Antibody Fv variants against a DUF1922 domain-containing protein

The target is an archaeal DUF1922 domain-containing protein: MARLKFKKKCNICKDEWVIVHPREYTICTKCHMKQIFSEEITAKKYEFLNISKRLYEQSRFLRNIRQAYLMYKNLTAKQISAFKDTVKKVKEGKDDSE

The starting Fv, numbered sequentially along each chain: VH: QVQLQQSDAELVKPGASVKISCKASGYFSFMMVIHWVKQKPEQGLEWIGYIIFPGIESKYNEKFKGKATLTADKSSSTAYMQLNSLTSEDSAVYFCKMDLAAYWGQGTTLTVSS VL: DIVMTQSQKFMSTSLGNRVSVTCKASQNIKGPPAWFQQKPGQSPKTLIYSLIPLFSGVPDRFTGSGSGTDFTLTINNVQSEDLAEYFCQQVYTFPLTFGGGTKLEIK

Co-folded model of the target and the binder:
Amino acid sequence: MARLKFKKKCNICKDEWVIVHPREYTICTKCHMKQIFSEEITAKKYEFLNISKRLYEQSRFLRNIRQAYLMYKNLTAKQISAFKDTVKKVKEGKDDSE
Amino acid sequence: QVQLQQSDAELVKPGASVKISCKASGYFSFMMVIHWVKQKPEQGLEWIGYIIFPGIESKYNEKFKGKATLTADKSSSTAYMQLNSLTSEDSAVYFCKMDLAAYWGQGTTLTVSS
Amino acid sequence: DIVMTQSQKFMSTSLGNRVSVTCKASQNIKGPPAWFQQKPGQSPKTLIYSLIPLFSGVPDRFTGSGSGTDFTLTINNVQSEDLAEYFCQQVYTFPLTFGGGTKLEIK
């Protein structure tokens, strides 16, 4: 883990403290989960996004990809590949990025 | 690289309603939080509230509850602010701005005149 | 509500000078304010946002400082394009509140 992280208040609720890198948008996991689960994902091409909420709670990167899909209704091949690789790492307990 | 384009100036009569749009274009790597701000001539800035994409949640300055209603259309990345029961005190320039970045809309001038 | 006060409504300076725009909060805020520049006839532009002191395209001569209730935007080596009104905003407690503004004139 790099020592570049700050402790800042969530920009959405202004209540929860969040540890972030510089230049990251400061959002707590609770607010982020509420946003990315505001809508069901039904497109067949994107069924791979329908994983357990626990996996999303454990990885900001996974949450960012789901957010990008909900915003644009599309993901690049790199985003899809990186998502699937990260899911494997989180399930194996190898990804602790938050 | 993100631009906010607002709807054109409005001239309306007292008691009417108006709906101002704010369309976001470009790529977002972060959650989109659109704030609305009022500026009267020779006066300061007042925060009205925000609306969030994709969840479409809003928060208001208490002073503007009942006056302003914030909505959005996710498919077009457009936020809206409706102002009701207009009076001359509502005559102002209204801006939208994005929370994460430096982007402000160009402003929409509202003139309420009988 | 947290009142943000910019006690100097108008300031005049000469090219190349250093100026300080002050902003005082009515109570301690949990971090530095945002700073905005509004040139005549234009919409505001963000100079400094919270813990991101400068955005891409903002000259290095703009610097934010201060803590608690007293905050300063410093403009070094003032240029003619710095003719504008400057606003602070606290972004930590709802409702978000702006200072009254400081108009900078260049002699």

All structures and binding outcomes here are computed predictions, and none has been measured.

1. The first variant changes heavy-chain Y to F at position 50 (CDR-H2) and light-chain F to Y at position 94 (CDR-L3). The starting Fv has no reliable placement, so the old contacts are unknown. This variant is predicted to bind more tightly and becomes the baseline. Light-chain Y94 hydrogen-bonds to the backbone of target loop residues N11 and I12 and rests against K14, while heavy-chain F50 makes no lasting contact. The added hydroxyl plausibly anchors the loop, though neither change is tested alone.

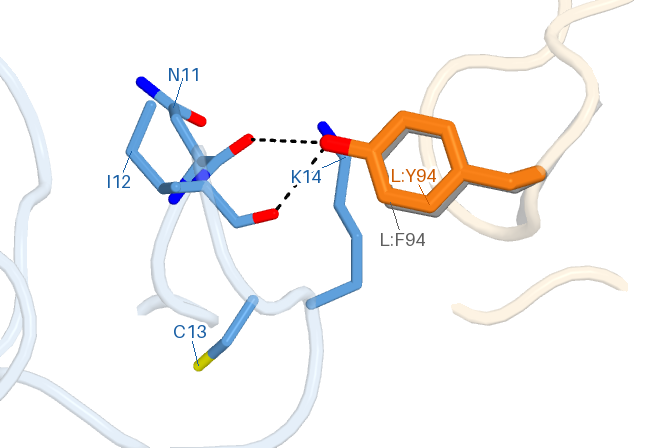
Light-chain F to Y at position 94 beside target N11, I12, C13 and K14, with the old side chain gray, the new one orange and the target's residues blue. These views use one predicted model apiece and draw its polar contacts as dashes; the text follows the consensus of the predictions, so the two can differ.

2. Next come heavy-chain F to L at position 28 (CDR-H1), whose backbone hydrogen-bonds to target Y72, and light-chain I to F at position 52 (CDR-L2), which grazes target K8. Were the binder to take on both, the predicted result would be a loss of binding, so the baseline stays. The complex can no longer be placed with confidence, leaving no contacts to explain why.

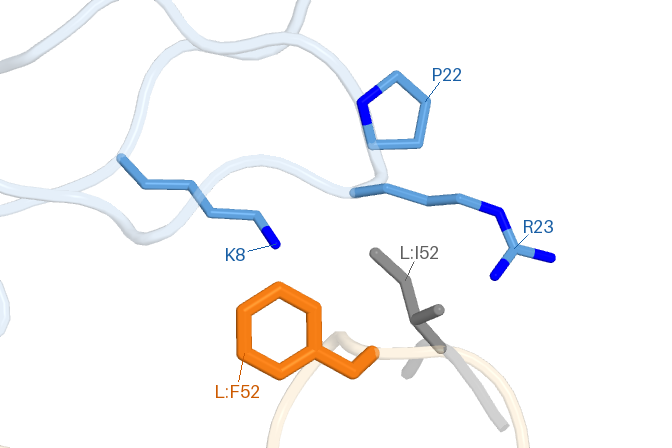
Light-chain I to F at position 52, with target K8, P22 and R23.

3. Heavy-chain M32 (CDR-H1) lies against target M71, and the backbone of light-chain P53 (CDR-L2) hydrogen-bonds to target R23. Where M to V at position 32 and P to V at position 53 are made, predicted affinity slips, and both are dropped. Heavy-chain V32 only skims target M71, and light-chain V53 has no consistent contact. Valine probably lacks methionine's reach, and proline may have held the backbone in shape for its bond.

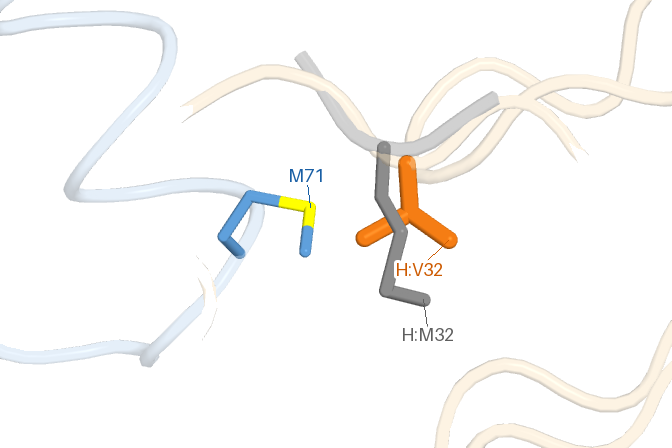
Heavy-chain M to V at position 32, with target M71.

4. Two heavy-chain CDR-H1 changes follow: F to M at position 28, with its backbone bond to target Y72, and V to W at position 33, which brushes target I12 and Y25. The computed effect on binding is strongly detrimental, and neither is kept. No dependable binding arrangement emerges. Tryptophan may be too large for valine's space, but that is a guess from size.

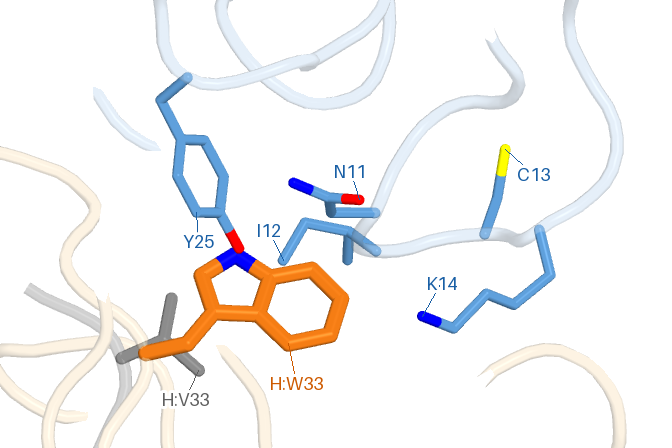
Heavy-chain V to W at position 33, laid onto the baseline's pose, with target N11, I12, C13, K14 and Y25.

5. This heavy-chain variant has M to P at position 31 (CDR-H1) and P to L at position 54 (CDR-H2). The methionine contacts target I27, Q35 and Q67, and the proline target L70 and M71. It is predicted to bind far more tightly and becomes the baseline. Heavy-chain P31 now meets target Y25 and Q67, while L54 spans the target's helical Q35, Q67, L70 and M71. Elsewhere in the heavy chain, the S29 and G55 backbones bond to target Q67 and S38 respectively, K74 reaches target M71, and G55 and E57 give up bonds to target Q35. Proline may stiffen CDR-H1 while leucine fills a partly hydrophobic patch.

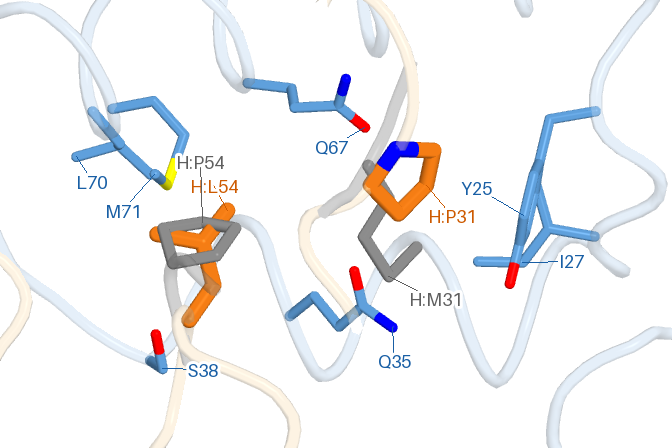
Heavy-chain P to L at position 54 and M to P at position 31, with target Y25, I27, Q35, S38, Q67, L70 and M71.

6. Heavy-chain I to T at position 52 (CDR-H2) is paired with D to E at position 99 (CDR-H3). The isoleucine sits against target I12 and Q35, and the aspartate both touches and hydrogen-bonds to target Y25. The pair would be expected to weaken binding and is set aside. Heavy-chain E99 keeps the bond but leans on target N11, while T52 hardly reaches its partners. Heavy-chain S29 loses its bond to target Q67, and E57 its salt bridge to target K34. Smaller, more polar threonine may cover target I12 poorly.

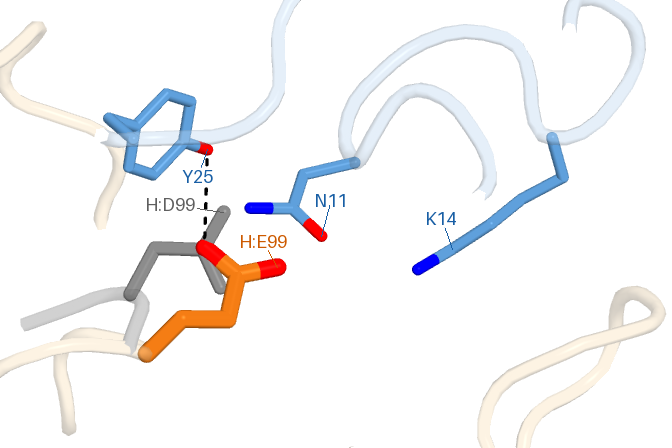
Heavy-chain D to E at position 99, with target N11, K14 and Y25.

7. Heavy-chain D to E at position 99, beside target Y25, returns with S to Y at position 29 (CDR-H1), whose backbone bonds to target Q67. Predicted affinity is roughly preserved, and the baseline stands. Heavy-chain E99 retains the bond to target Y25 and contacts both it and N11, while Y29 only grazes target Q67. Either acid seems workable, which points tentatively to the threonine as the problem in variant 6.

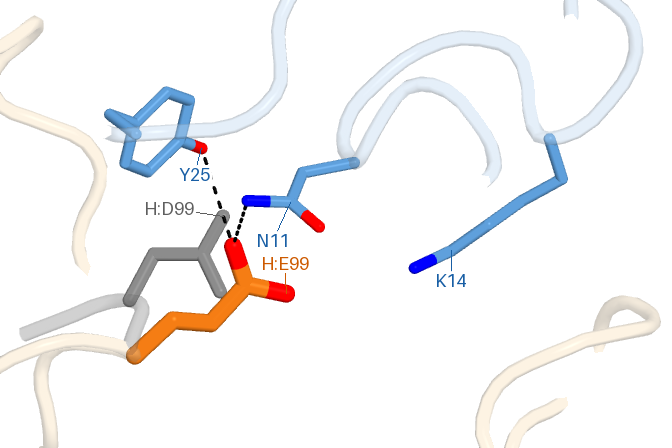
Heavy-chain D to E at position 99, shown again with target N11, K14 and Y25.

8. Heavy-chain G to H at position 26 (CDR-H1) accompanies light-chain L to F at position 96 (CDR-L3). The old residues lightly touch target Y72 and K14, respectively. The modelled effect is very unfavorable, so both are discarded. The histidine stays marginal. Light-chain F96 presses against target K14, but light-chain Y94 loses that contact and its bond to target N11. The new ring may displace a more useful neighbor, though losing glycine's flexibility could also matter.

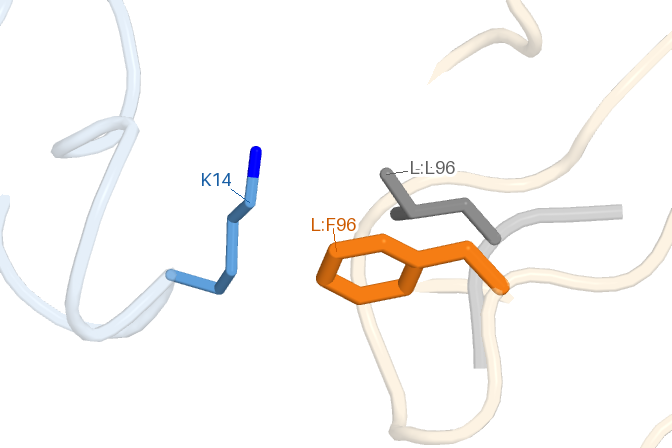
Light-chain L to F at position 96, with target K14.

9. The light chain takes I to Y at position 52, now against target P22, and Y to V at position 94, which bonds to and covers the target's N11–K14 loop. This variant is predicted to bind less tightly and is not kept. Light-chain Y52 finds no stable partner, V94 merely skims target K14, and heavy-chain S29 loses its bond to target Q67. Heavy-chain F50 and light-chain L96 pick up target I12 and K14, respectively, but apparently cannot replace tyrosine's hydrogen bonds.

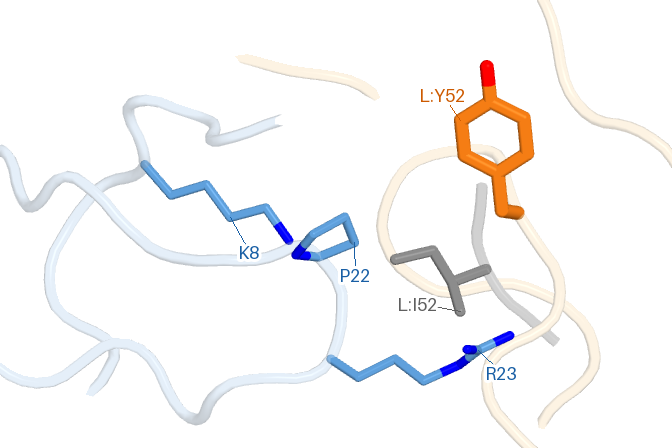
Light-chain I to Y at position 52, with target K8, P22 and R23.

10. Heavy-chain F to H at position 30 (CDR-H1) and D to Y at position 99 both alter residues touching target Y25, to which the aspartate also hydrogen-bonds. With both, the predicted result would be a large loss of binding, so the baseline holds. Both rings contact target Y25, and heavy-chain H30 adds a backbone bond to target Q67. However, the bond to Y25 disappears, and heavy-chain L100 shifts from that residue to target R23. Position 99 probably needs a compact acceptor, which either acid supplies.

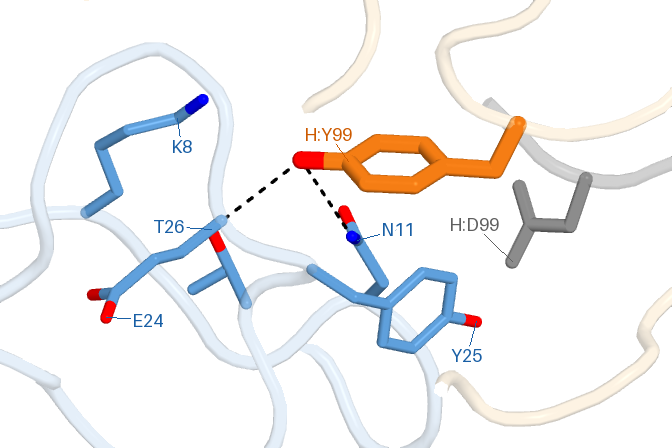
Heavy-chain D to Y at position 99, with target K8, N11, E24, Y25 and T26.

11. Heavy-chain P to H at position 31 replaces the residue against target Y25 and Q67, and light-chain Y to Q at position 94 replaces the ring bonded to the target's N11–K14 loop. Where both are made, predicted affinity falls steeply, and neither carries forward. The binder's placement becomes uncertain. Disturbing two separate anchors could account for this, but their shares cannot be separated.

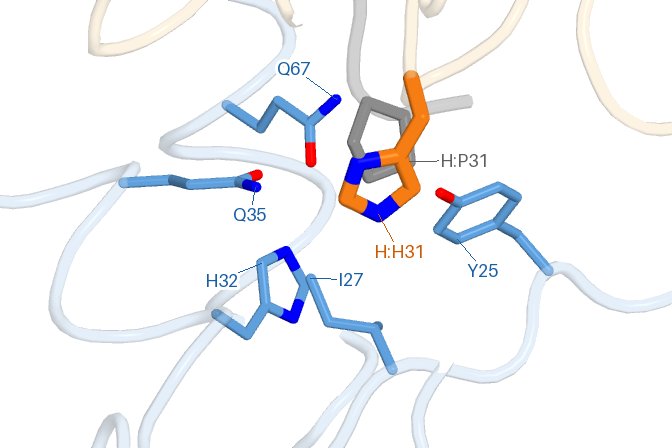
Heavy-chain P to H at position 31, with target Y25, I27, H32, Q35 and Q67.

12. Here the changes are heavy-chain L to W at position 54, which spans target Q35, Q67, L70 and M71, and light-chain I to R at position 52, against target P22. The computed effect is strongly detrimental, leaving the baseline in place. The tryptophan retains only target M71, and the arginine brushes target R23 and E24. Heavy-chain F30 gains target Q35, Q67 and M71, but heavy-chain Y27 and F28 lose target Y72, and S29 its bond to target Q67. Tryptophan likely fits poorly and shifts CDR-H1.

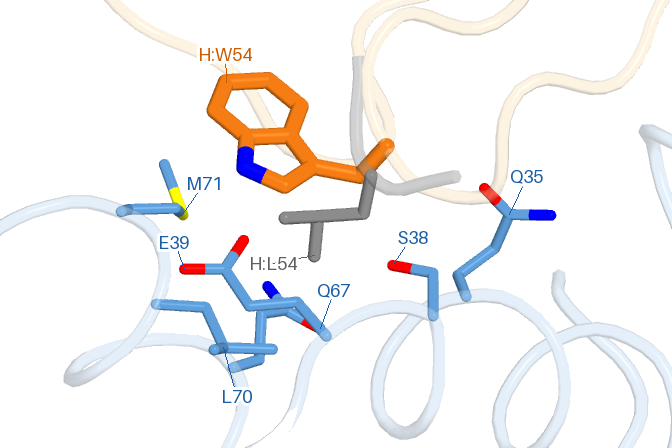
Heavy-chain L to W at position 54, with target Q35, S38, E39, Q67, L70 and M71.

13. The heavy chain takes Y to K at position 27 (CDR-H1), which rests on target Y72, and L to A at position 54, on the helical patch around target M71. This variant is predicted to bind far less tightly and is dropped. It has no trustworthy placement. Lysine removes an aromatic contact and alanine probably leaves a gap, so either could be responsible.

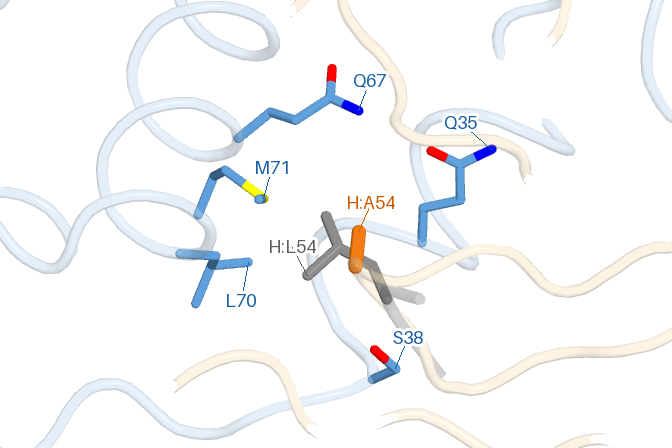
Heavy-chain L to A at position 54, with target Q35, S38, Q67, L70 and M71.

14. Heavy-chain F to L at position 28, backbone-bonded to target Y72, is combined with L to G at position 100 (CDR-H3), which lies against target Y25. Were the binder to take on both, the predicted result would be a large improvement, and this becomes the baseline. Heavy-chain L28 keeps its bond, while G100 only grazes target N11 and Y25. The contacts do not explain the gain, though glycine might relieve crowding or let CDR-H3 relax. The same leucine appeared in variant 2, so its effect may depend on its company.

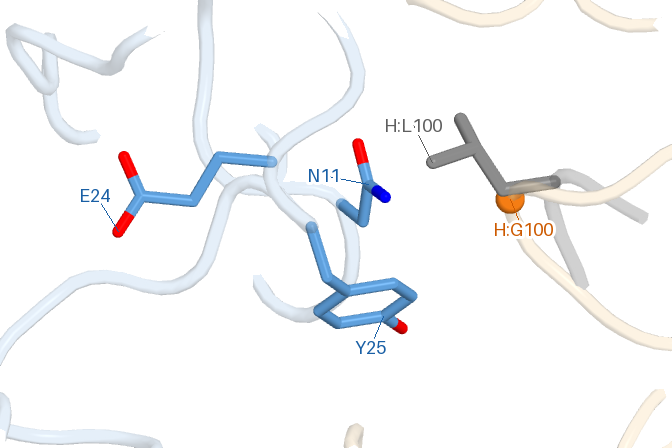
Heavy-chain L to G at position 100, with target N11, E24 and Y25.

15. Heavy-chain P to D at position 31, against target Y25 and Q67, comes with light-chain Y to D at position 92 (CDR-L3), which brushes target K14. Predicted affinity drops sharply, and both are discarded. Heavy-chain D31 still touches target Y25 and bonds to Q67. Light-chain D92 forms a salt bridge and a backbone bond with target K9, whose unfavorable closeness to light-chain K30 ends. Yet heavy-chain S29 loses its bond to target Q67, suggesting that proline's hold on the loop outweighs these polar gains.

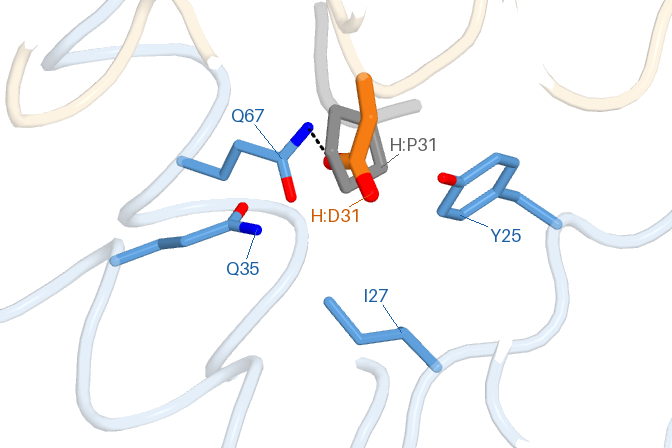
Heavy-chain P to D at position 31, with target Y25, I27, Q35 and Q67.

16. The light chain takes Y to L at framework position 49, which skims target N11 and K14, and I to D at position 52, now against target F6. The predicted effect is about neutral, and the baseline remains. Light-chain L49 makes no persistent contact, while D52 forms a salt bridge with target K8 and bonds to the backbone of target R23. Aspartate suits this basic surface, but the cost of shedding water and losing nonpolar contact may cancel the benefit.

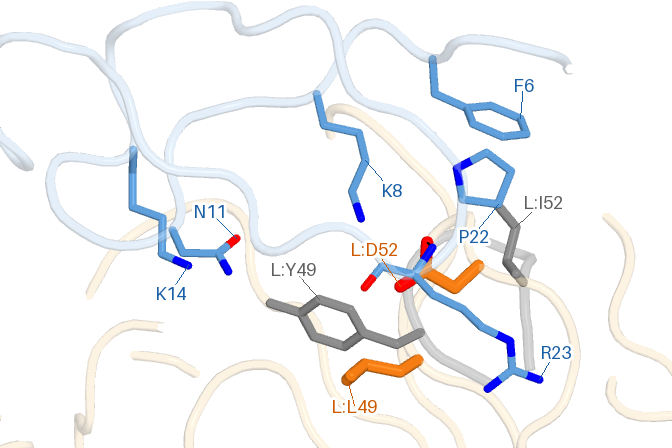
Light-chain I to D at position 52 and Y to L at position 49, with target F6, K8, N11, K14, P22 and R23.

17. Heavy-chain F to Y at position 30 and P to N at position 31 alter neighbors on target Y25, the proline also touching target Q67. This variant is predicted to bind much less tightly and is not adopted. Heavy-chain Y30 stays on target Y25, while N31 leaves it, touching target Q67 and bonding to Q35. Light-chain I52 loses target F6, and heavy-chain S29 again loses its bond to target Q67. That fits a shaping role for proline, although it is never replaced alone.

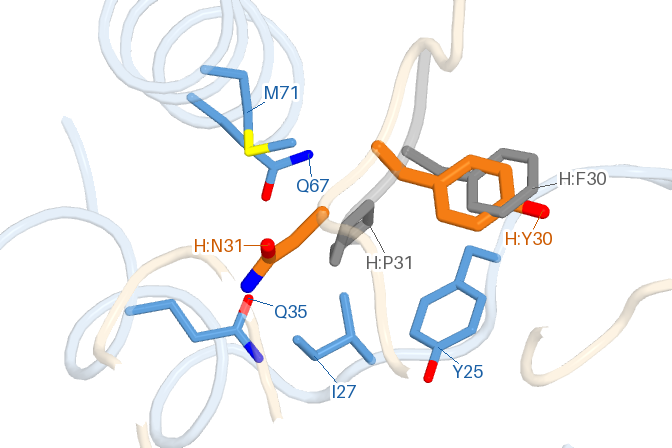
Heavy-chain P to N at position 31 and F to Y at position 30, with target Y25, I27, Q35, Q67 and M71.

18. Light-chain Y to T at position 49 and F to W at position 55 (CDR-L2) replace residues that lightly touch the target, the first at N11 and K14 and the second at R23. The pair would be expected to leave binding about the same, so the baseline stays. Light-chain T49 grazes target K8, and W55 has no regular partner. Both positions seem peripheral.

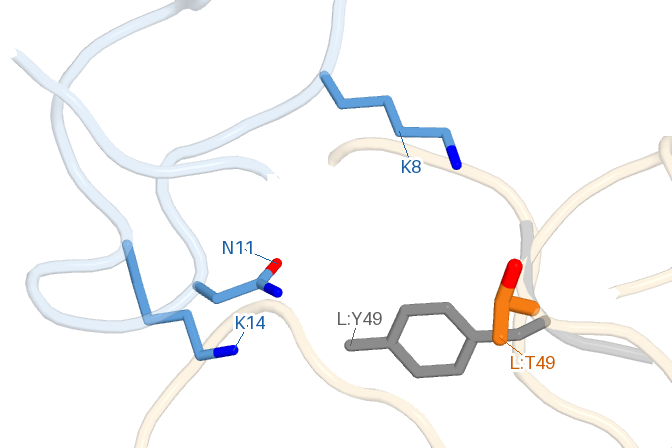
Light-chain Y to T at position 49, with target K8, N11 and K14.

The best design is variant 14, which also carries the changes from variants 1 and 5. It has a confidently modelled interface and is predicted to bind far better than the start: VH: QVQLQQSDAELVKPGASVKISCKASGYLSFPMVIHWVKQKPEQGLEWIGFIIFLGIESKYNEKFKGKATLTADKSSSTAYMQLNSLTSEDSAVYFCKMDGAAYWGQGTTLTVSS VL: DIVMTQSQKFMSTSLGNRVSVTCKASQNIKGPPAWFQQKPGQSPKTLIYSLIPLFSGVPDRFTGSGSGTDFTLTINNVQSEDLAEYFCQQVYTYPLTFGGGTKLEIK

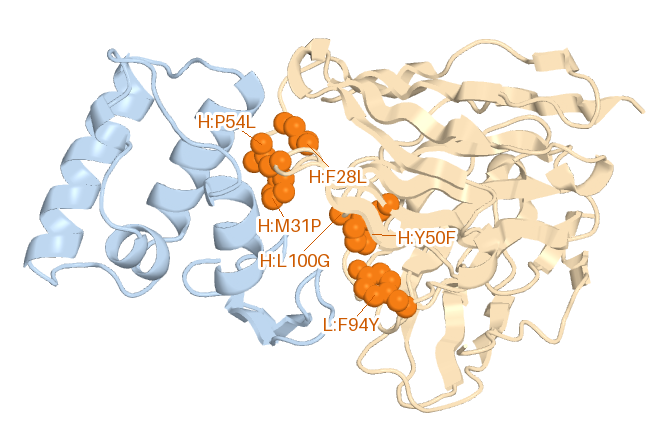
The whole final complex, with the target pale blue, the binder pale orange and the side chains that differ from the start as orange spheres.

So what does this target want? With every change tested in a pair, these preferences are inferences. On the helical surface around target Q35, Q67, L70, M71 and Y72, the predictions favor nonpolar heavy-chain residues of the right size: a ring at 27, proline at 31, a long methionine at 32, isoleucine at 52 and a medium-sized leucine at 54. Heavy-chain F53 adds contact with target M71, the backbone at 28 and 29 supplies hydrogen bonds, and E57 and K74 pair with target K34 and E39, respectively.

Around target Y25, they favor heavy-chain phenylalanine at 30, an acid at 99 and, with leucine at 28, glycine at 100. The target's N11–K14 loop suits light-chain Y94, with its ring and hydroxyl, while the backbone of light-chain P53 and L54 holds target R23. Light-chain positions 49 and 55 appear tolerant.

The predictions argue against polar replacements for heavy-chain P31, much larger or smaller residues at heavy-chain 54, and giving up light-chain Y94. Bulky residues at heavy-chain 33 and 99 or light-chain 52 and 96 also appear only in variants predicted to be weaker. New salt bridges or hydrogen bonds are not favored when they come at the cost of the existing anchors.